Target, the DNA mimic protein DMP19 C-terminal domain-containing protein from Lacipirellulaceae: MKVVRVQQCVLMLCLVAGGCRDSEPAVRMNWDGLWDKYHAVGYEGMEPPELLWLNTRAFIDSVNNGGVVSFFYNSGADHYSDTIVALSELKATVAVEKLRAVGDLFGSKVPSDLGGRNDIINSWDNQGREAKVCDSSDSELYDYFPELEKLLEAYLISHDFDPDYGF

Starting design, a 70-residue minibinder: MLFIAARFVMFRFRKFKRGILDPEEEREIAEFLKSLSPEEIKRLLEALKDRVDADEAEELEEFIAELLER

In silico complex, binder last:
């Protein structure tokens, strides 16, 4: 009985007569399902592979929209340490190296709060060392991102997720 | 502020040149630029010109000028 294997599909199929019935592997979690779970249980309620997905995607999207510094300028870097762990789990060595290179510009610790990170970034000079590190990291990350997307996709498939982002 | 602003503008300029800057992104960058004083715009342009060649610098100035007129 394919009808019972997916709770959301079962609700839709209840509007369709008749053939609803039995059992099958659960529908693989896709991006919408991941976000639905996140909203229901919060960050601390997520499983490690789910957090890897959230944190890695937040990193990639931030870099693509404003460079690596924008990851730190936005809320994604509230989870900086978890993002390093996620990229390390993927064996995305270049991404780990470049994210850390910029994270180290904050000193011994990346501030956990958005305002603290923004105050530090706002003090940086476009002619200074911080700019050179950020620019070098961005250049290397853009070249690396096709590989990182492959590593993420393979990881998601290996954990029985649906990596098709339709978004 | 100048550090992040330069990168914010540069990324939008790169998207614009590739034809992939969407209307919401364009509105957001125009509003940001309009919030800056003339002196702030001057400093931003100086920072951005160090990051591009002369041909791109001219295109970048035109990009910013057009956004400010909207």
């Amino acid at each position: 009985m394919k009808v019972v294997r997916v709770q959301q599909c079962v609700l839709m199929l209840c509007l369709v007569a008749g053939g609803c019935r039995d059992s099958e592997p659960a529908v693989r979690m896709n991006w919408d399902g991941l976000w639905d779970k996140y909203h229901a249980v919060g960050y601390e309620g997520m499983e490690p592979p789910e957090l890897l997905w959230l944190n890695t995607r937040a990193f990639i999207d931030s870099v693509n929209n404003g460079g690596v510094v924008s990851f730190f300028y936005n809320s994604g870097a509230d989870h900086y340490s978890d993002t390093i762990v996620a990229l390390s789990e993927l064996k995305a060595t270049v991404a780990v190296e470049k994210l850390r290179a910029v994270g180290d510009l904050f000193g011994s610790k990346v501030p956990s709060d958005l305002g603290g990170r923004n105050d530090i970034i706002n003090s940086w000079d476009n002619q200074g060392r911080e700019a050179k590190v950020c620019d070098s990291s961005d250049s290397e990350l853009y070249d690396y991102f096709p590989e990182l997307e492959k590593l993420l996709e393979a990881y998601l498939i290996s954990h029985d997720f649906d990596p098709d982002y339709g978004f | 502020m100048l550090f992040i602003a330069a990168r914010f503008v540069m990324f939008r300029f790169r998207k614009f040149k590739r034809g992939i800057l969407d209307p919401e992104e364009e509105r957001e960058i125009a509003e940001f630029l309009k919030s800056l004083s003339p002196e702030e715009i001057k400093r931003l342009l100086e920072a951005l010109k160090d990051r591009v060649d002369a041909d791109e610098a001219e295109e970048l100035e035109e990009f910013i000028a057009e956004l400010l007129e909207r």

The site on the target comprised an asparagine-rich stretch from V63 to N74, the loop around N126, and nearby helical residues including A131, C134, D135 and Y142. The binder started with its first helix against this surface and its third helix adding further contacts. Every statement about binding here, like every structure, comes from computation and not from experiment. All swaps were made in the binder.

## Variant 1: I4Y

I4, in helix 1, lay against target V69 and Y73. The swap I4Y seemed to help predicted binding and was carried forward. Y4 rested on target S70 and Y73, and binder F3 gained contact with target I121. An aromatic ring probably suited the surface beside Y73 better than a short, branched side chain.

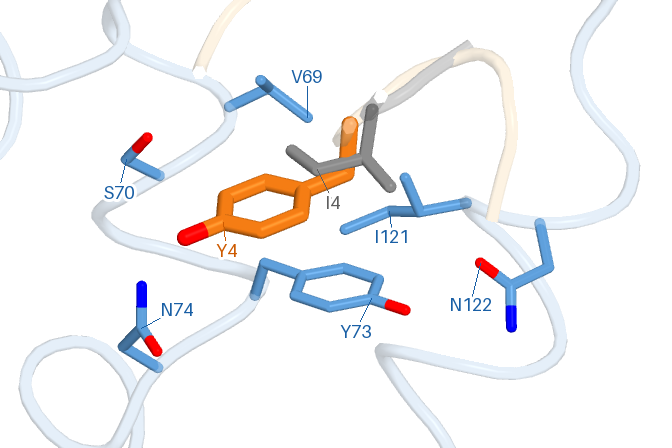
I4Y near target V69, S70, Y73 and N74, with the old side chain in gray, the new one in orange and target residues in blue. Only one of the repeated predictions is pictured each time, with dashes for its possible hydrogen bonds; the text follows the consensus of the predictions, so the two can differ.

## Variant 2: E28F

E28, in helix 2, had no lasting contact with the target. When it came to E28F, modelled binding got worse, and the variant was dropped. F28 did not engage the target either. Binder M1 gained contact with target N122, while binder F11 lost target G67 and Y142. The cost may have been indirect, though the contacts do not show how it arose.

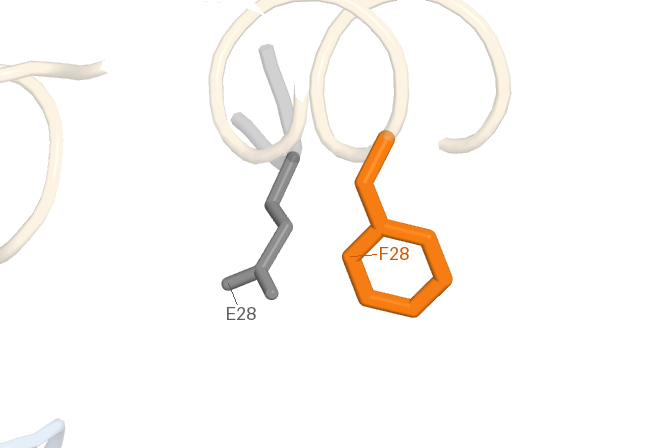
E28F, with no target residue close enough to be drawn.

## Variant 3: K15Y

K15, in helix 1, hydrogen-bonded to target N65. With K15Y applied, predicted binding was greatly reduced, so lysine stayed. The variant could not be placed reliably on the target. A rigid ring was presumably a poor substitute for a flexible, charged hydrogen-bond donor at this polar patch.

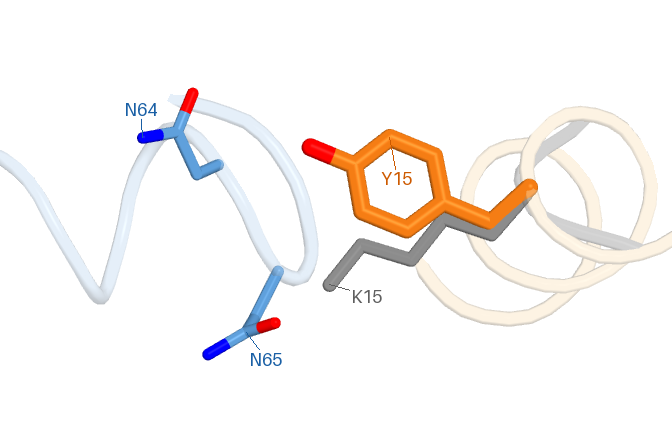
K15Y laid onto the earlier design's pose, beside target N64 and N65.

## Variant 4: R7F

R7, in helix 1, touched target V69, hydrogen-bonded to N126 and formed a salt bridge with D135. Relative to the best design so far, R7F seemed to strongly disfavor complex formation in the model, and it was discarded. No dependable binding geometry emerged. Phenylalanine can supply neither the charge nor the hydrogen bond, which likely explains the loss.

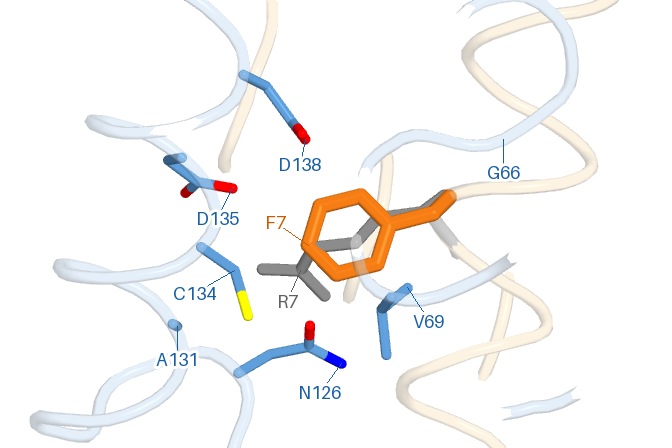
R7F laid onto the earlier design's pose, near target V69, N126 and D135.

## Variant 5: L2I/F3H/F11L/R51Q

In helix 1, the L2 backbone hydrogen-bonded to target N126, F3 filled a target pocket including V69, I121, W124 and C134, and F11 covered target N65, G66, G67 and Y142. R51, in helix 3, paired with target D135. In the presence of L2I/F3H/F11L/R51Q, computed binding appeared sharply diminished, and the set was dropped.

The complex was too uncertain to yield contacts. A polar histidine in a largely nonpolar pocket and the lost charge at position 51 are plausible causes, but neither was tested alone.

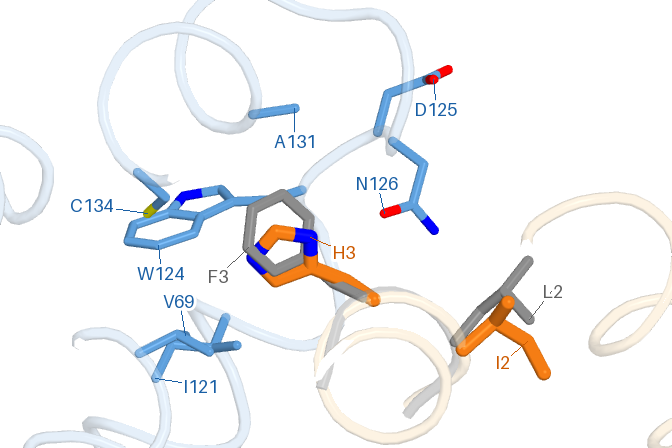
F3H and L2I laid onto the earlier design's pose, near target V69, I121, W124 and N126.

## Variant 6: K15S

K15S shortened the helix 1 side chain that reached target N65. The binder bearing it was predicted to stick far worse than the best design so far and was set aside. Its position on the target was unresolved. Since serine and tyrosine both fared badly, a hydroxyl apparently could not replace lysine's long, charged arm.

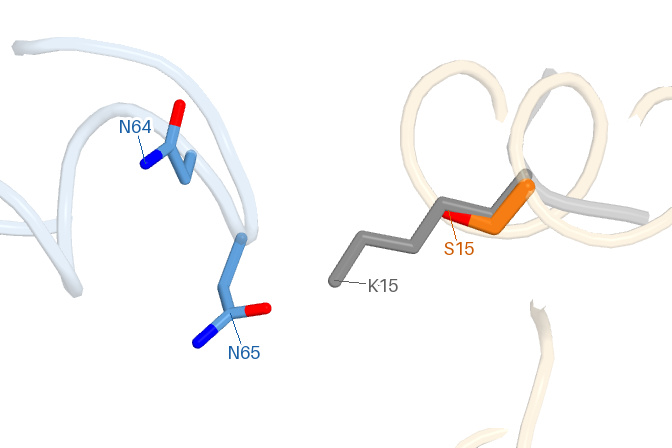
K15S laid onto the earlier design's pose, beside target N64 and N65.

## Variant 7: F3W/R7A/R12Q/R51K

Binder F3 occupied the pocket by target W124, R7 and R51 paired with target D135, and R12, in helix 1, hydrogen-bonded to the target N65 backbone. F3W/R7A/R12Q/R51K seemed to hurt predicted binding severely and was not kept. No trustworthy complex resulted. Given the R7F result, losing R7 may have been enough, although tryptophan could also have crowded the pocket.

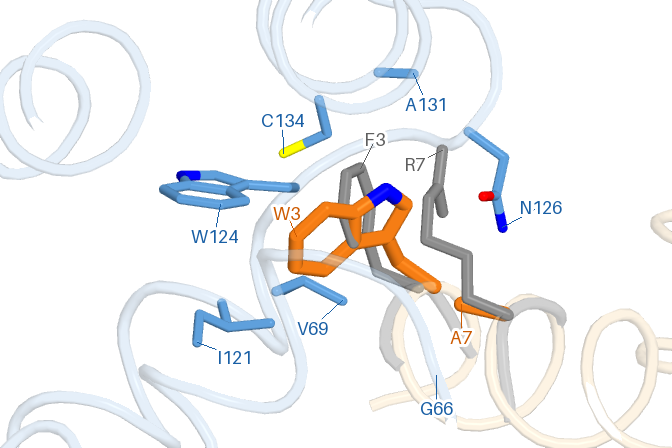
F3W and R7A laid onto the earlier design's pose, near target V69, W124, N126 and C134.

## Variant 8: L2A

L2, at the start of helix 1, hydrogen-bonded to target N126 through its backbone. With L2A, modelled binding got worse, so leucine stayed.

A2 only grazed target N122 and N126. The binder's M1 backbone switched from target N122 to N126, and Y4 gained contact with target V69 and a hydrogen bond to S70. However, binder R7 lost its bond to target N126, and F11 lost target Y142. Leucine may have helped seat the helix, even though its listed bond used only backbone atoms.

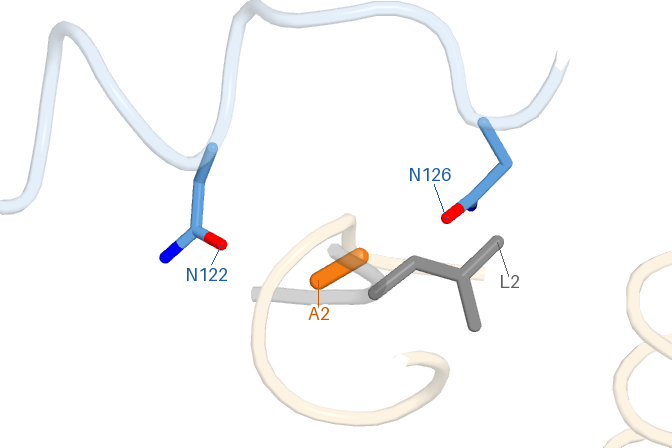
L2A beside target N122 and N126.

## Variant 9: D50P

D50, in helix 3, hydrogen-bonded to target Q127. With D50P applied, predicted binding was roughly maintained, and the swap was not adopted. P50 made no persistent target contact, suggesting that the bond contributed little. Proline often disrupts helices, but it carried no evident cost here.

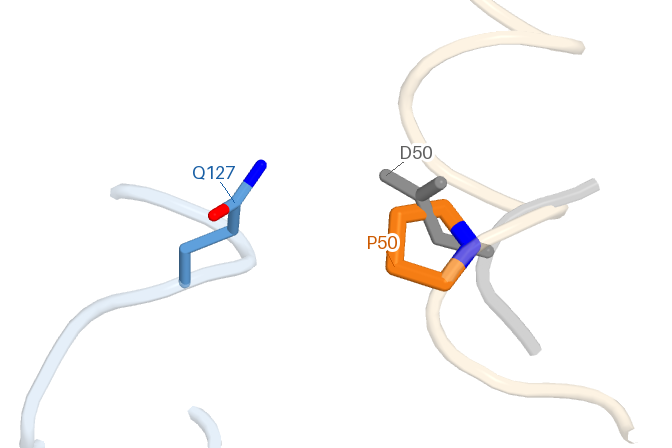
D50P beside target Q127.

## Variant 10: F8S

F8, in helix 1, only brushed target N65. In the presence of F8S, computed binding appeared greatly diminished, and the variant was discarded. It had no well-defined placement on the target. So light a contact does not explain the loss; a hydrophobic side chain here may support the binder's own fold.

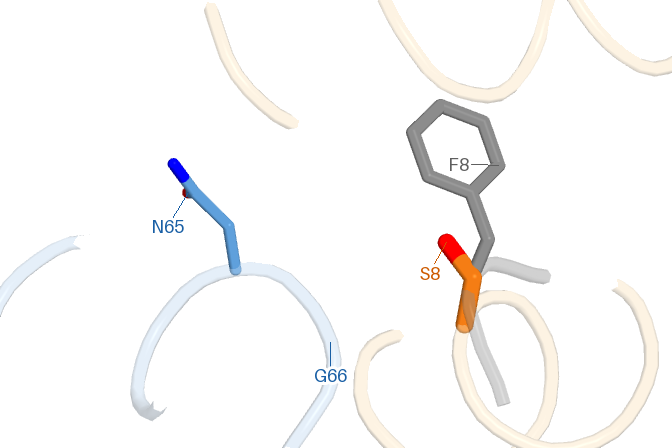
F8S beside target N65 and G66.

## Variant 11: D50N

D50N removed the charge from the helix 3 residue bonded to target Q127. The binder bearing it was expected to stick about as well as the best design so far, and aspartate was retained. N50 only skimmed target Q127, again suggesting that the hydrogen bond was dispensable.

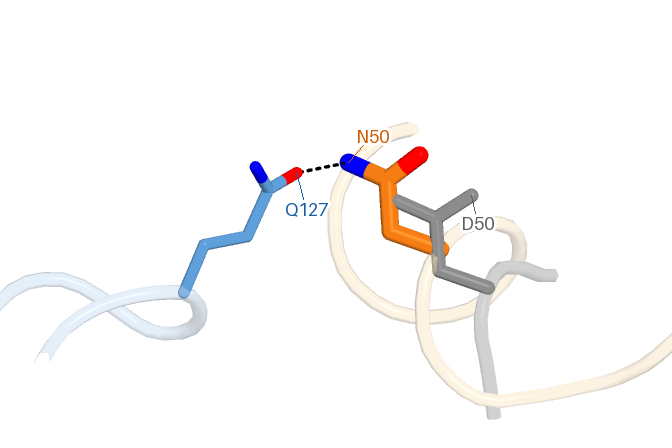
D50N beside target Q127.

## Variant 12: R7K/F11M/A47I/D50R

Binder R7 linked target N126 and D135, while F11 lay between target N65 and Y142. In helix 3, A47 lightly touched target N126 and D50 bonded to target Q127. R7K/F11M/A47I/D50R seemed to hurt predicted binding badly, and the set was dropped.

No reliable arrangement of the complex was found. Lysine keeps the charge but lacks arginine's broad hydrogen-bonding tip, so it may have failed to span both partners. The other swaps could also have contributed.

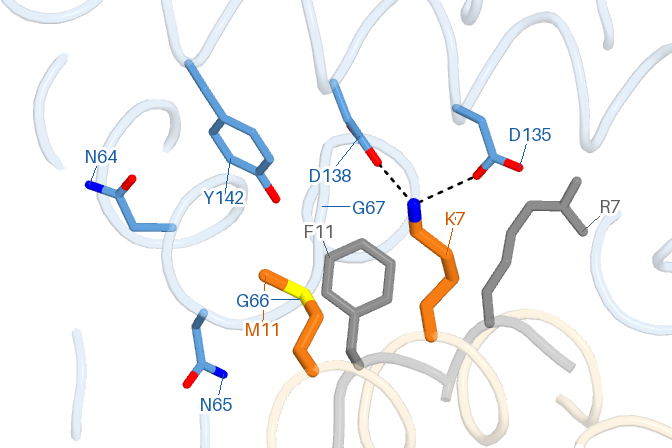
F11M and R7K near target N64, N65, D135 and Y142.

## Variant 13: F8L/F11R/E28F/A47I

Binder F8 and A47 made marginal contact with target N65 and N126, respectively. F11 covered target N65, G66, G67 and Y142, and binder E28 had no stable partner on the target. When it came to F8L/F11R/E28F/A47I, modelled binding got better, and all four swaps were carried forward.

R11 hydrogen-bonded to both the backbone and side chain of target N64 while lying against N64, N65 and Y142. I47 settled against target N126, and L8 grazed target N65 and G66. F28 stayed off the interface, and binder L2 lost its backbone bond to target N126.

Arginine plausibly suited this patch by adding hydrogen-bond donors while preserving contact with the tyrosine. Still, no single swap can take the credit, and E28F had been unfavorable alone.

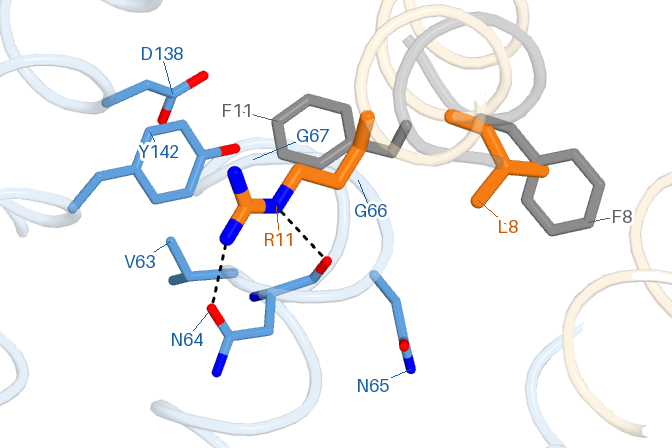
F11R and F8L near target N64, N65, G66 and Y142.

## Variant 14: E25Q

E25, in helix 2, scarcely reached target N65. Relative to the best design so far, E25Q seemed to favor complex formation in the model, and it was kept. Q25 hydrogen-bonded to the target N65 backbone, while binder R12 lost its bond there and R11 lost its close fit against target N64. Unlike glutamate, glutamine can donate a hydrogen bond to a backbone carbonyl, which may explain the gain.

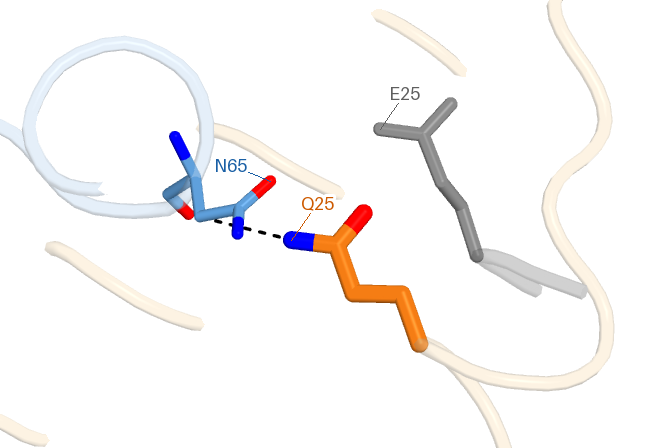
E25Q beside target N65.

## Variant 15: A6V

A6, in helix 1, made faint contact with target N126. With A6V applied, predicted binding was enhanced, and the swap was carried forward. V6 still only brushed that residue, but binder R11 regained its fit against target N64. The local contacts do not explain the gain; the extra bulk may have adjusted how the helix sat.

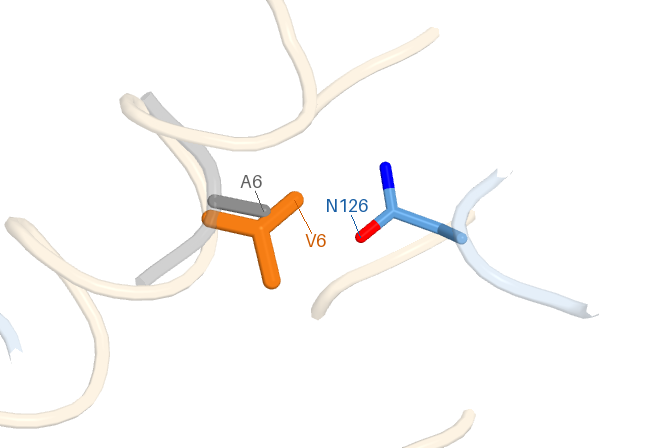
A6V beside target N126.

## Variant 16: L8I

L8, in helix 1, lightly touched target N65 and G66. In the presence of L8I, computed binding appeared essentially unaffected, so leucine stayed. I8 sat more firmly against target G66 without evident benefit. Alongside F8S, this suggested that hydrophobic bulk mattered more here than exact shape.

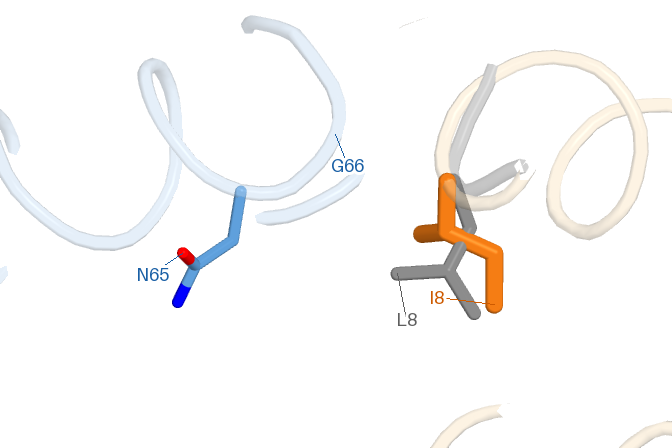
L8I beside target N65 and G66.

## Final design

The overall best was variant 15: MLFYAVRLVMRRFRKFKRGILDPEQERFIAEFLKSLSPEEIKRLLEILKDRVDADEAEELEEFIAELLER

It carried I4Y/A6V/F8L/F11R/E25Q/E28F/A47I and was predicted to bind far better than the start, with a confidently modelled interface. In that model, Y4 also hydrogen-bonded to target N74, K15 bonded to the target N64 backbone, and Q25 rested against target N65.

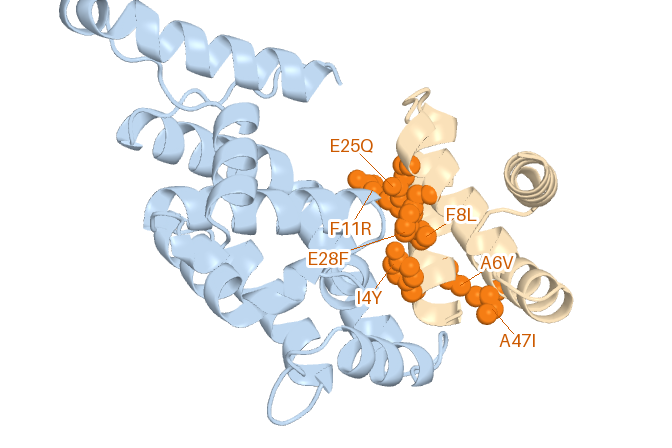
The whole final complex, with the target in pale blue, the binder in pale orange and side chains that differ from the start as orange spheres.

## What the target wants

The predictions favored an interface carried by binder helix 1. Aromatic residues suited its start, with F3 in the pocket by target W124 and Y4 beside target Y73. Long, positively charged donors suited the rest: R7 at target N126 and D135, and R11 and K15 at target N64 and N65. Support came from a neutral amide at position 25, I47 against target N126 and R51 paired with target D135. The evidence for F3, R11, I47 and R51 rests on contacts and combined swaps only.

At the interface's edge, the predictions favored leucine over alanine at binder position 2, valine over alanine at 6, and a sizeable hydrophobic residue at 8, while position 50 tolerated losing its hydrogen bond. They argued against replacing R7 or K15, putting a small polar residue at 8, or assuming that a residue with little target contact is free to change.